# Side-chain swaps in a nanobody against a Noviherbaspirillum Hpt protein

The target is an Hpt domain-containing protein from Noviherbaspirillum, and the sequence here may be just one domain of it. The site is a mostly helical surface, with hydrophobic and small residues bordered by charged ones.

Target sequence: MTPPPVYRCCQPGLLFDAVDRDAVIFLDLAQVFHQETIARFDDIVRASAAGAFADMGYEAHSLKGTVGAVGATGLVQLLRDIETAGLEQRRPCTAEQLAQLQQQLQAARDDMAAFVATLQQPD

Starting nanobody (VHH): QVQLVESGGGLVQAGGSLRLSCAASGFTDDIYAMAWYRQAPGKEREWVAAIVEAFRFIKYADSVKGRFTISRDNAKNTVYLQMNSLKPEDTAVYYCYVYSDGKYWGQGTQVTVSA

Backbone model:
């Protein structure tokens, strides 16, 4: 028997419950999560560097919904701050915000992958 | 406080339609997923349909595909279940489920489909 993983950033089980605990569906959602967290991060970096602060804020808003669906509360707060910086304050992300965002998004992707692994074990 | 108010249930003849609504209020966090479950007398509660908007994801139980449609009005935090071509086996109490900062259930609304 394999001990359950320790999740560091998100709670994948919350999304799993929302989809009737269907492993096939969850696998598809996990792939979307992986792709979106990479693409939206890249878009935030690009928009911030270009001074496109409305776009930066809209991308942060979108990614906030994605990470919120997996219970990543720390990421939600960080992305709320970036959204506000873009839409209300017309300011770029700081280097520290981008580094923290990148690190926490990777941790969330790792959590999701660990959860997917538990669904695929024959046990 | 957090409230889920279901409405739209009732008695309808087979082949008819009903539209269920679940209005969600009092949530301080975003609503990430909404679903409908149902429970017929003497049976376990079963999942019917779900919507996870951030993933642009909608899914239906096989028994209702092509007949039921789930939709969401984000401005009102309301989820709908349009039920067409109703059958007697759709008779059940229908429950709204919401995932936000936790899992929340509505009180249920009775749907009765007569032959």
């Amino acid at each position: 028997m394999t001990p359950p993983p320790v999740y560091r950033c998100c709670q994948p089980g919350l999304l799993f419950d929302a989809v009737d605990r269907d492993a096939v569906i969850f696998l598809d959602l996990a792939q979307v999560f992986h792709q979106e967290t990479i693409a939206r991060f890249d878009d935030i970096v690009r928009a911030s560097a270009a001074g496109a602060f409305a776009d930066m804020g809209y991308e942060a808003h979108s990614l906030k919904g994605t990470v919120g669906a997996v219970g990543a509360t720390g990421l939600v707060q960080l992305l709320r701050d970036i959204e506000t910086a873009g839409l209300e304050q017309r300011r770029p992300c700081t280097a520290e915000q981008l580094a923290q965002l990148q690190q926490q998004l990777q941790a969330a992707r790792d959590d999701m992958a660990a959860f997917v692994a538990t669904l695929q074990q024959p046990d | 406080q957090v409230q889920l108010v279901e409405s739209g249930g009732g008695l309808v003849q087979a082949g008819g339609s009903l539209r269920l609504s679940c209005a969600a209020s009092g949530f301080t966090d975003d609503i990430y997923a909404m679903a409908w479950y149902r429970q017929a007398p003497g049976k376990e509660r079963e999942w019917v349909a779900a919507i996870v908007e951030a993933f642009r994801f909608i899914k239906y139980a096989d028994s209702v595909k092509g007949r039921f449609t789930i939709s969401r009005d984000n401005a009102k935090n309301t989820v709908y279940l349009q039920m067409n071509s109703l059958k007697p086996e759709d008779t059940a109490v229908y429950y709204c489920y919401v995932y936000s900062d936790g899992k929340y259930w509505g009180q249920g609304t009775q749907v009765t489909v007569s032959a």

All structures and binding outcomes here are computational estimates, and none has been measured. Numbering is sequential along each chain, with no antibody scheme applied. Swaps are always in the nanobody, and each mutant is built on and compared with the baseline, meaning the best design so far.

## Phe55Asn

Phe55 in CDR2 sits against target Leu15, Leu29, Val32, Phe33, Thr66 and Ala69. Swapping it for asparagine is predicted to diminish binding sharply. The mutant cannot be placed reliably on the target, probably because a small polar amide is a poor substitute for a ring in such a greasy patch.

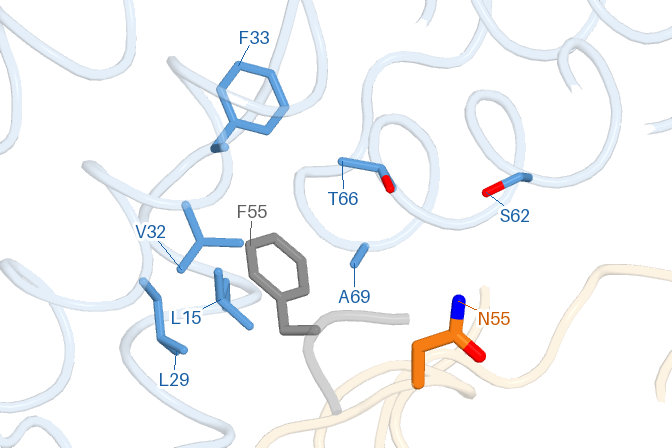
Phe55Asn overlaid on the baseline pose near target Leu15, Leu29, Val32 and Phe33, with the old side chain gray, the new one orange and target residues blue. Only one of the repeated predictions is pictured each time, with dashes for its possible hydrogen bonds; the text goes by what most predictions agree on, which may be fewer bonds.

## Phe57Asn and Tyr99Phe

Phe57 in CDR2 touches target Val19, Ile25 and Leu29. Tyr99 in CDR3 contacts target Leu14 and Ala69 and hydrogen bonds to the Ala69 backbone. The double mutant comes out behind in the prediction.

Asn57 keeps only target Leu29, while Phe99 adds target Ala18 but loses the hydrogen bond. Either loss could be responsible.

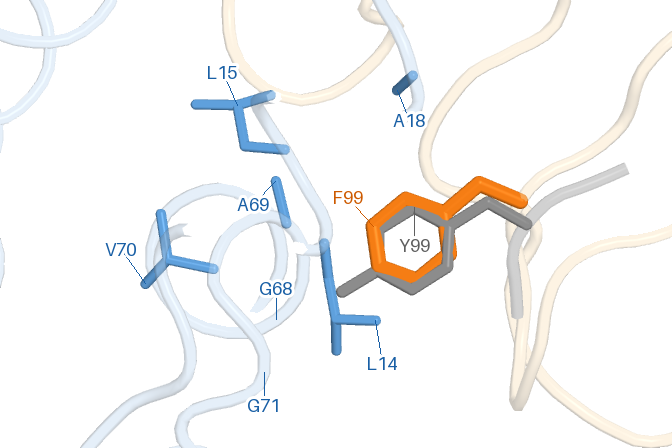
Tyr99Phe beside target Leu14, Ala18 and Ala69.

## Ala33Gly and Tyr99Trp

Ala33 in CDR1 only grazes target Ala18, while Tyr99 lies against target Leu14 and Ala69. Together, these swaps are predicted to diminish binding.

Gly33 makes no lasting contact. Trp99 keeps the backbone hydrogen bond and rests against target Leu14 and Ala18. Extra loop flexibility or the bulkier ring might be the cost.

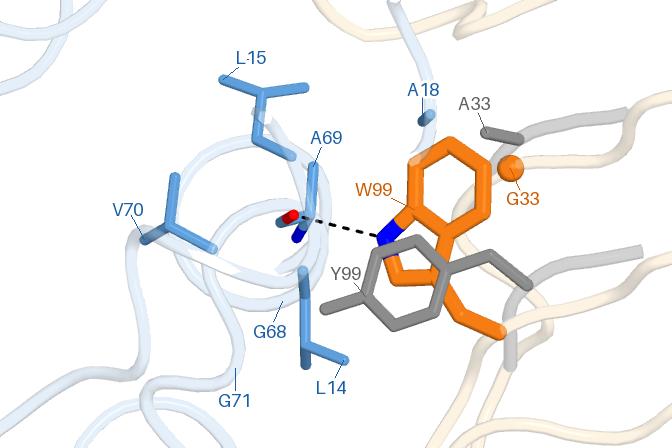
Tyr99Trp and Ala33Gly near target Leu14, Ala18 and Ala69.

## Phe55Val and Tyr99Phe

This mutant shrinks Phe55, which covers the patch around target Leu29 and Phe33, and removes the Tyr99 hydroxyl beside target Ala69. It comes out far behind in the prediction, with no dependable binding arrangement. Valine is hydrophobic but may be too short for the patch, though Tyr99Phe could contribute too.

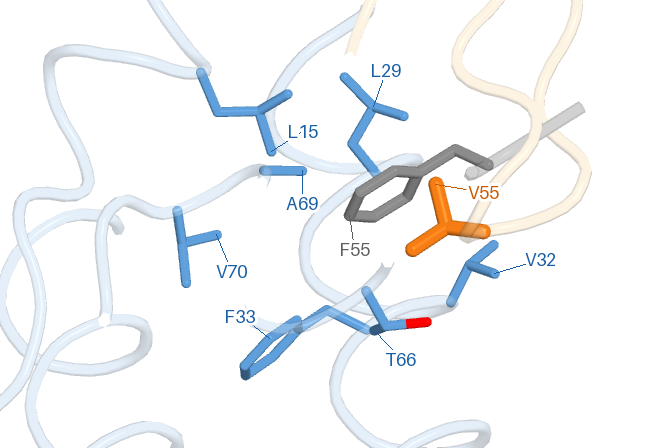
Phe55Val among target Leu15, Leu29, Val32 and Phe33.

## Phe55Ile and Lys103Arg

Here isoleucine replaces Phe55 in the same patch, and arginine replaces CDR3's Lys103, which forms a salt bridge with target Asp17. The pair is predicted to diminish binding greatly.

The modelled complex is too uncertain to yield contacts. Since arginine keeps the positive charge, the missing ring is the likelier cause, although neither swap is tested alone.

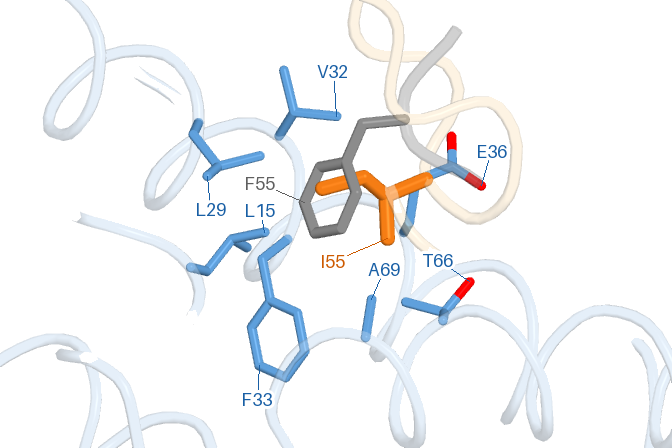
Phe55Ile facing target Leu15, Leu29, Val32 and Phe33.

## Tyr99Trp

Now Tyr99, the neighbor of target Leu14 and Ala69, changes alone. Tryptophan comes out behind in the prediction.

It touches both residues and target Ala18, but this time lacks the backbone hydrogen bond. The earlier tryptophan mutant keeps that bond and also trails, which suggests that the ring's size or shape is a problem.

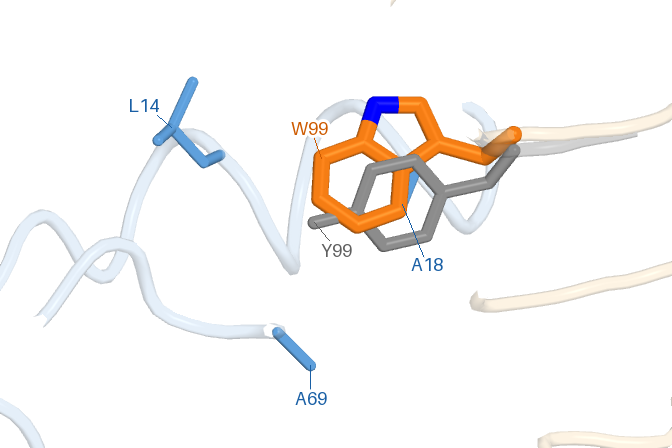
Tyr99Trp near target Leu14, Ala18 and Ala69, with the old binder overlaid on the new pose.

## Phe57Leu

Phe57 lies across target Val19, Ile25 and Leu29. With leucine there, predicted binding is about level, and the baseline stays.

Leu57 keeps target Val19 and Ile25 but gives up Leu29. Elsewhere, binder Tyr37 gains a hydrogen bond to the target Asp17 backbone, Lys103 reaches target Leu14, and Ala54 leaves target Gly65. Position 57 seems to manage with a nonaromatic hydrophobe.

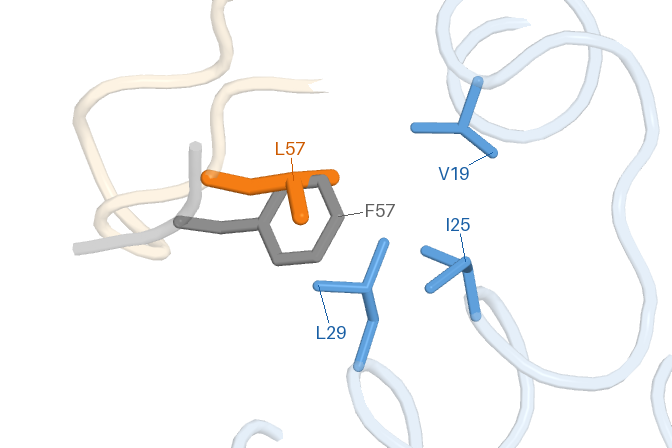
Phe57Leu alongside target Val19, Ile25 and Leu29.

## Tyr32Phe

Tyr32 in CDR1 rests on target Gly68 and Ala69. Removing just its hydroxyl is predicted to diminish binding severely, and no trustworthy pose emerges. The contacts don't explain this, as the baseline shows no hydrogen bond from that hydroxyl to the target.

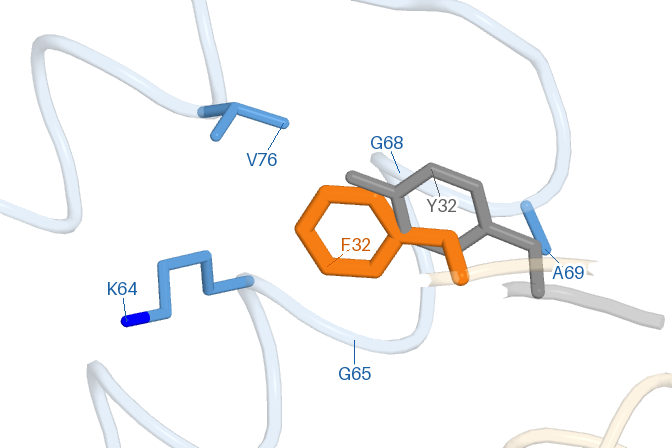
Tyr32Phe near target Gly65, Gly68, Ala69 and Val76.

## Phe55Gln and Tyr99Trp

These swaps alter Phe55, in the target's hydrophobic patch, and Tyr99, next to target Leu14 and Ala69. In the prediction, the mutant comes out far behind and has no well-defined placement. Tryptophan is already unfavorable alone, and a polar glutamine among hydrophobic residues probably adds to the damage.

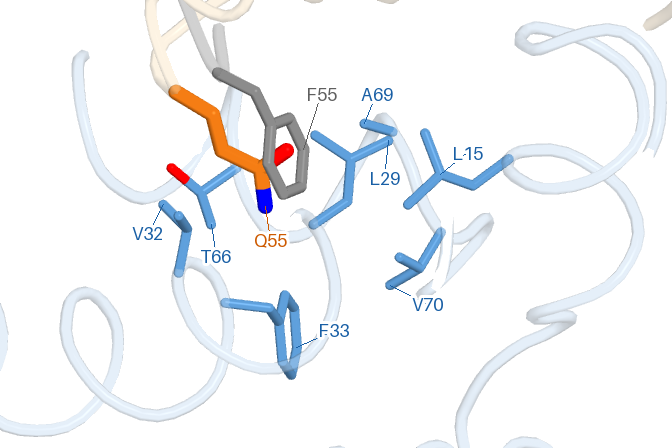
Phe55Gln among target Leu15, Leu29, Val32 and Phe33.

## Tyr99Leu

Tyr99 offers target Leu14 and Ala69 a ring, plus a hydrogen bond to the Ala69 backbone. Swapping it for leucine is predicted to boost binding, making this the new baseline.

Leu99 touches both residues without the hydrogen bond. The gains appear in CDR1: Asp29 forms a salt bridge with target Arg80, Asp30 forms one with target Lys64, and Tyr32 reaches target Gly65. A smaller side chain may let the nanobody settle so that CDR1 engages more fully.

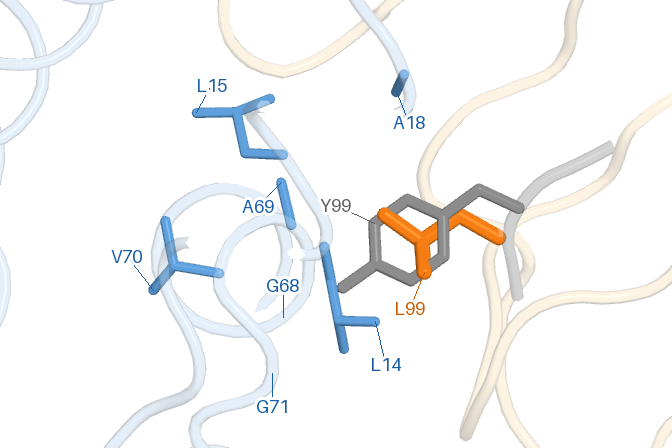
Tyr99Leu beside target Leu14, Ala18 and Ala69.

## Ala33Ile

On the Leu99 baseline, the methyl of Ala33 just brushes target Ala18. Isoleucine comes out far ahead in the prediction and is carried forward.

Ile33 now sits firmly against that alanine. Binder Tyr32 adds target Val76, and Lys59 hydrogen bonds to the target Val19 backbone. Meanwhile, target Asp17 loses its salt bridge with Lys103 and its backbone hydrogen bond with Tyr37, and binder Tyr97 leaves target Ala18. Filling a gap with a hydrophobic side chain apparently outweighs those losses.

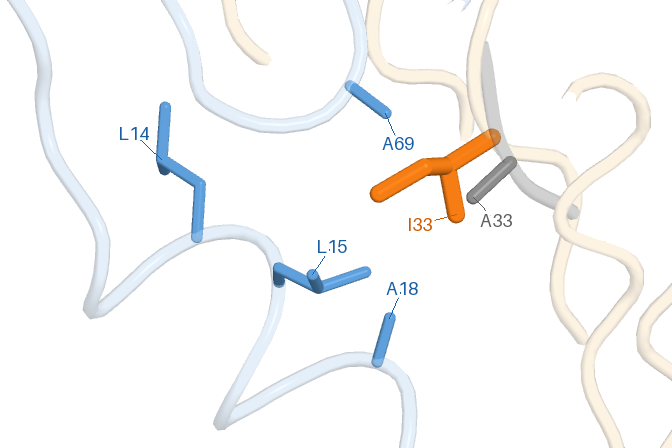
Ala33Ile near target Leu14, Leu15, Ala18 and Ala69.

## Tyr32Phe and Ala54Gln

Tyr32 now spans target Gly65, Gly68, Ala69 and Val76, and Ala54 in CDR2 also touches that Gly65. The combination is predicted to diminish binding.

Phe32 trades target Ala69 for Lys64. Gln54 contacts target Ser62, Gly65 and Thr66, hydrogen bonding to the serine, so extra contacts are no guarantee of improvement. Its earlier result makes Tyr32Phe the natural suspect, but the glutamine's own effect is unknown.

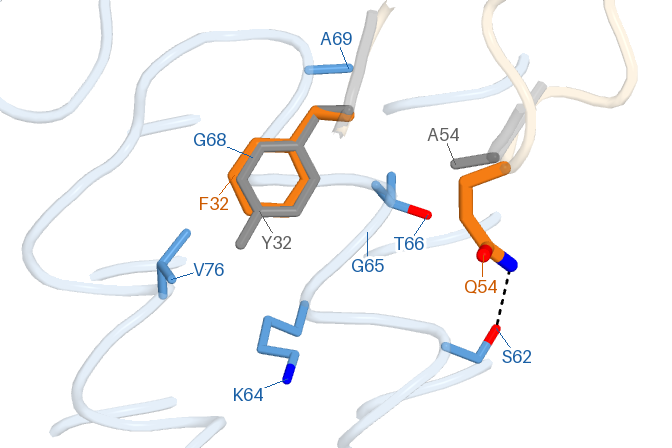
Tyr32Phe and Ala54Gln near target Ser62, Gly65, Gly68 and Val76.

## Asp29Asn

Asp29 in CDR1 forms a salt bridge with target Arg80. Its neutral counterpart leaves predicted binding essentially unchanged, so the baseline keeps aspartate.

Asn29 hydrogen bonds to the same arginine, while Tyr32 loses target Val76. A polar partner seems sufficient here, even without a charge.

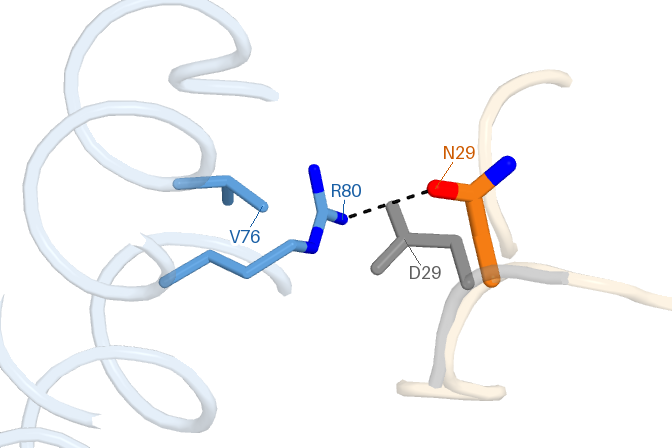
Asp29Asn with target Val76 and Arg80.

## Asp30Ile

Next door, Asp30 pairs with the positive charge of target Lys64. The isoleucine mutant comes out behind in the prediction.

Ile30 leans on target His61 and Lys64 but cannot form a salt bridge. Binder Lys59 gains contact with target Asp22 yet loses its backbone hydrogen bond, Tyr32 loses target Val76, and Leu99 loses target Ala69. Nonpolar contact appears to be a poor replacement for the charge pair.

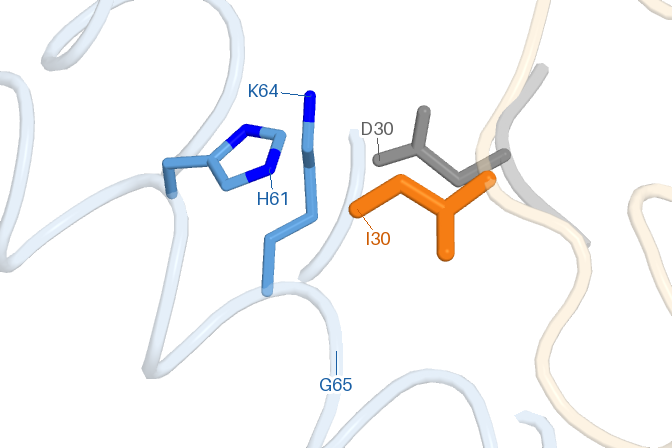
Asp30Ile beside target His61, Lys64 and Gly65.

## Asp30Val and Tyr97Ala

Asp30 holds the salt bridge to target Lys64, whereas Tyr97 in CDR3 only skims target Leu14. Swapping both is predicted to diminish binding substantially.

Val30 hardly reaches the lysine, and Ala97 has no consistent target contact. Binder Lys59 loses its backbone hydrogen bond, and Lys103 leaves target Leu14. The missing salt bridge probably matters, and Tyr97 might also support the shape of CDR3.

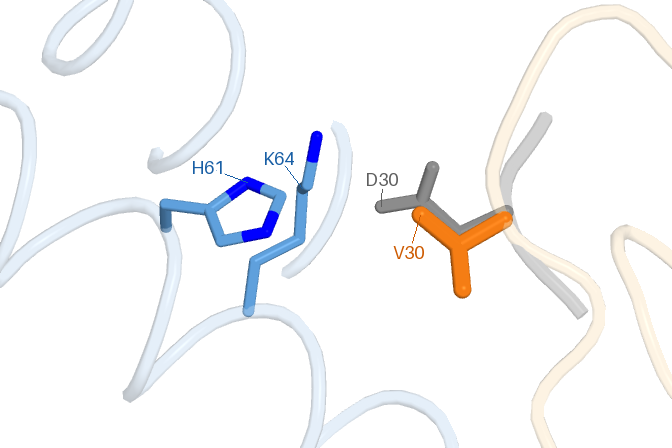
Asp30Val next to target His61 and Lys64.

## Val52Ile and Lys103Glu

Val52 in CDR2 contacts target Leu15, and Lys103 lies against target Leu14. This mutant comes out ahead in the prediction, and both swaps join the baseline.

Ile52 makes only glancing contact with target Leu15, Ala18, Val19 and Ala69, while Glu103 keeps target Leu14. These contacts offer no clear explanation. Isoleucine may fill space a little better, but neither swap can be credited separately.

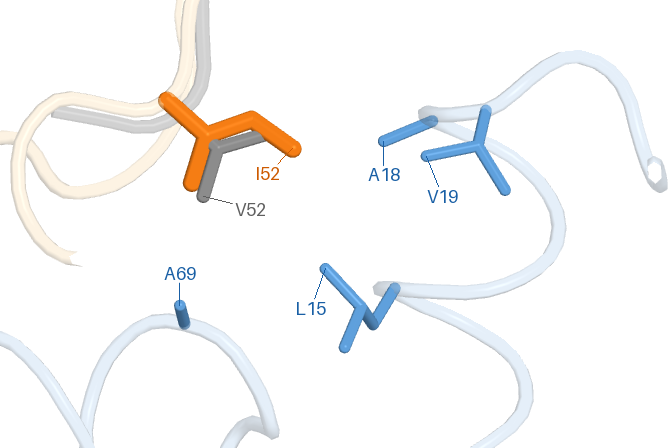
Val52Ile near target Leu15, Ala18, Val19 and Ala69.

## What this target wants from a binder

The best design overall carries Ala33Ile, Val52Ile, Tyr99Leu and Lys103Glu, and it comes out far ahead of the starting nanobody in the prediction.

Final sequence: QVQLVESGGGLVQAGGSLRLSCAASGFTDDIYIMAWYRQAPGKEREWVAAIIEAFRFIKYADSVKGRFTISRDNAKNTVYLQMNSLKPEDTAVYYCYVLSDGEYWGQGTQVTVSA

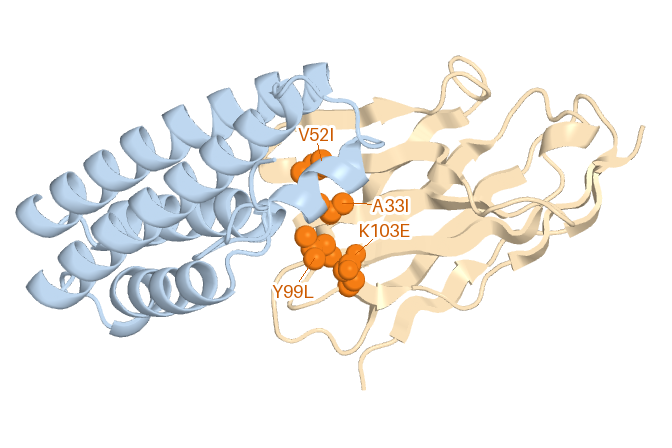
The final complex, with the target pale blue, the binder pale orange and the side chains that differ from the start as orange spheres.

The predictions favor a hydrophobic center built on Phe55, set against target Leu15, Leu29, Val32 and Phe33. Around it, they favor isoleucine at 33 against target Ala18, leucine at 99 against target Leu14 and Ala69, and phenylalanine or leucine at 57 by target Val19 and Ile25. Tyrosine is preferred at 32, over target Gly65 and Gly68.

At the rim, they favor Asp30 opposite target Lys64, with aspartate or asparagine at 29 for target Arg80. Binder Lys59 pairs with target Asp22 and framework Trp47 meets target Ala18 and Asp20, though neither position is varied. Ile52 and Glu103 are supported only as a pair.

The swaps to avoid, by these predictions, are those that remove the ring at 55, strip the hydroxyl at 32, put tryptophan at 99 or make position 30 hydrophobic.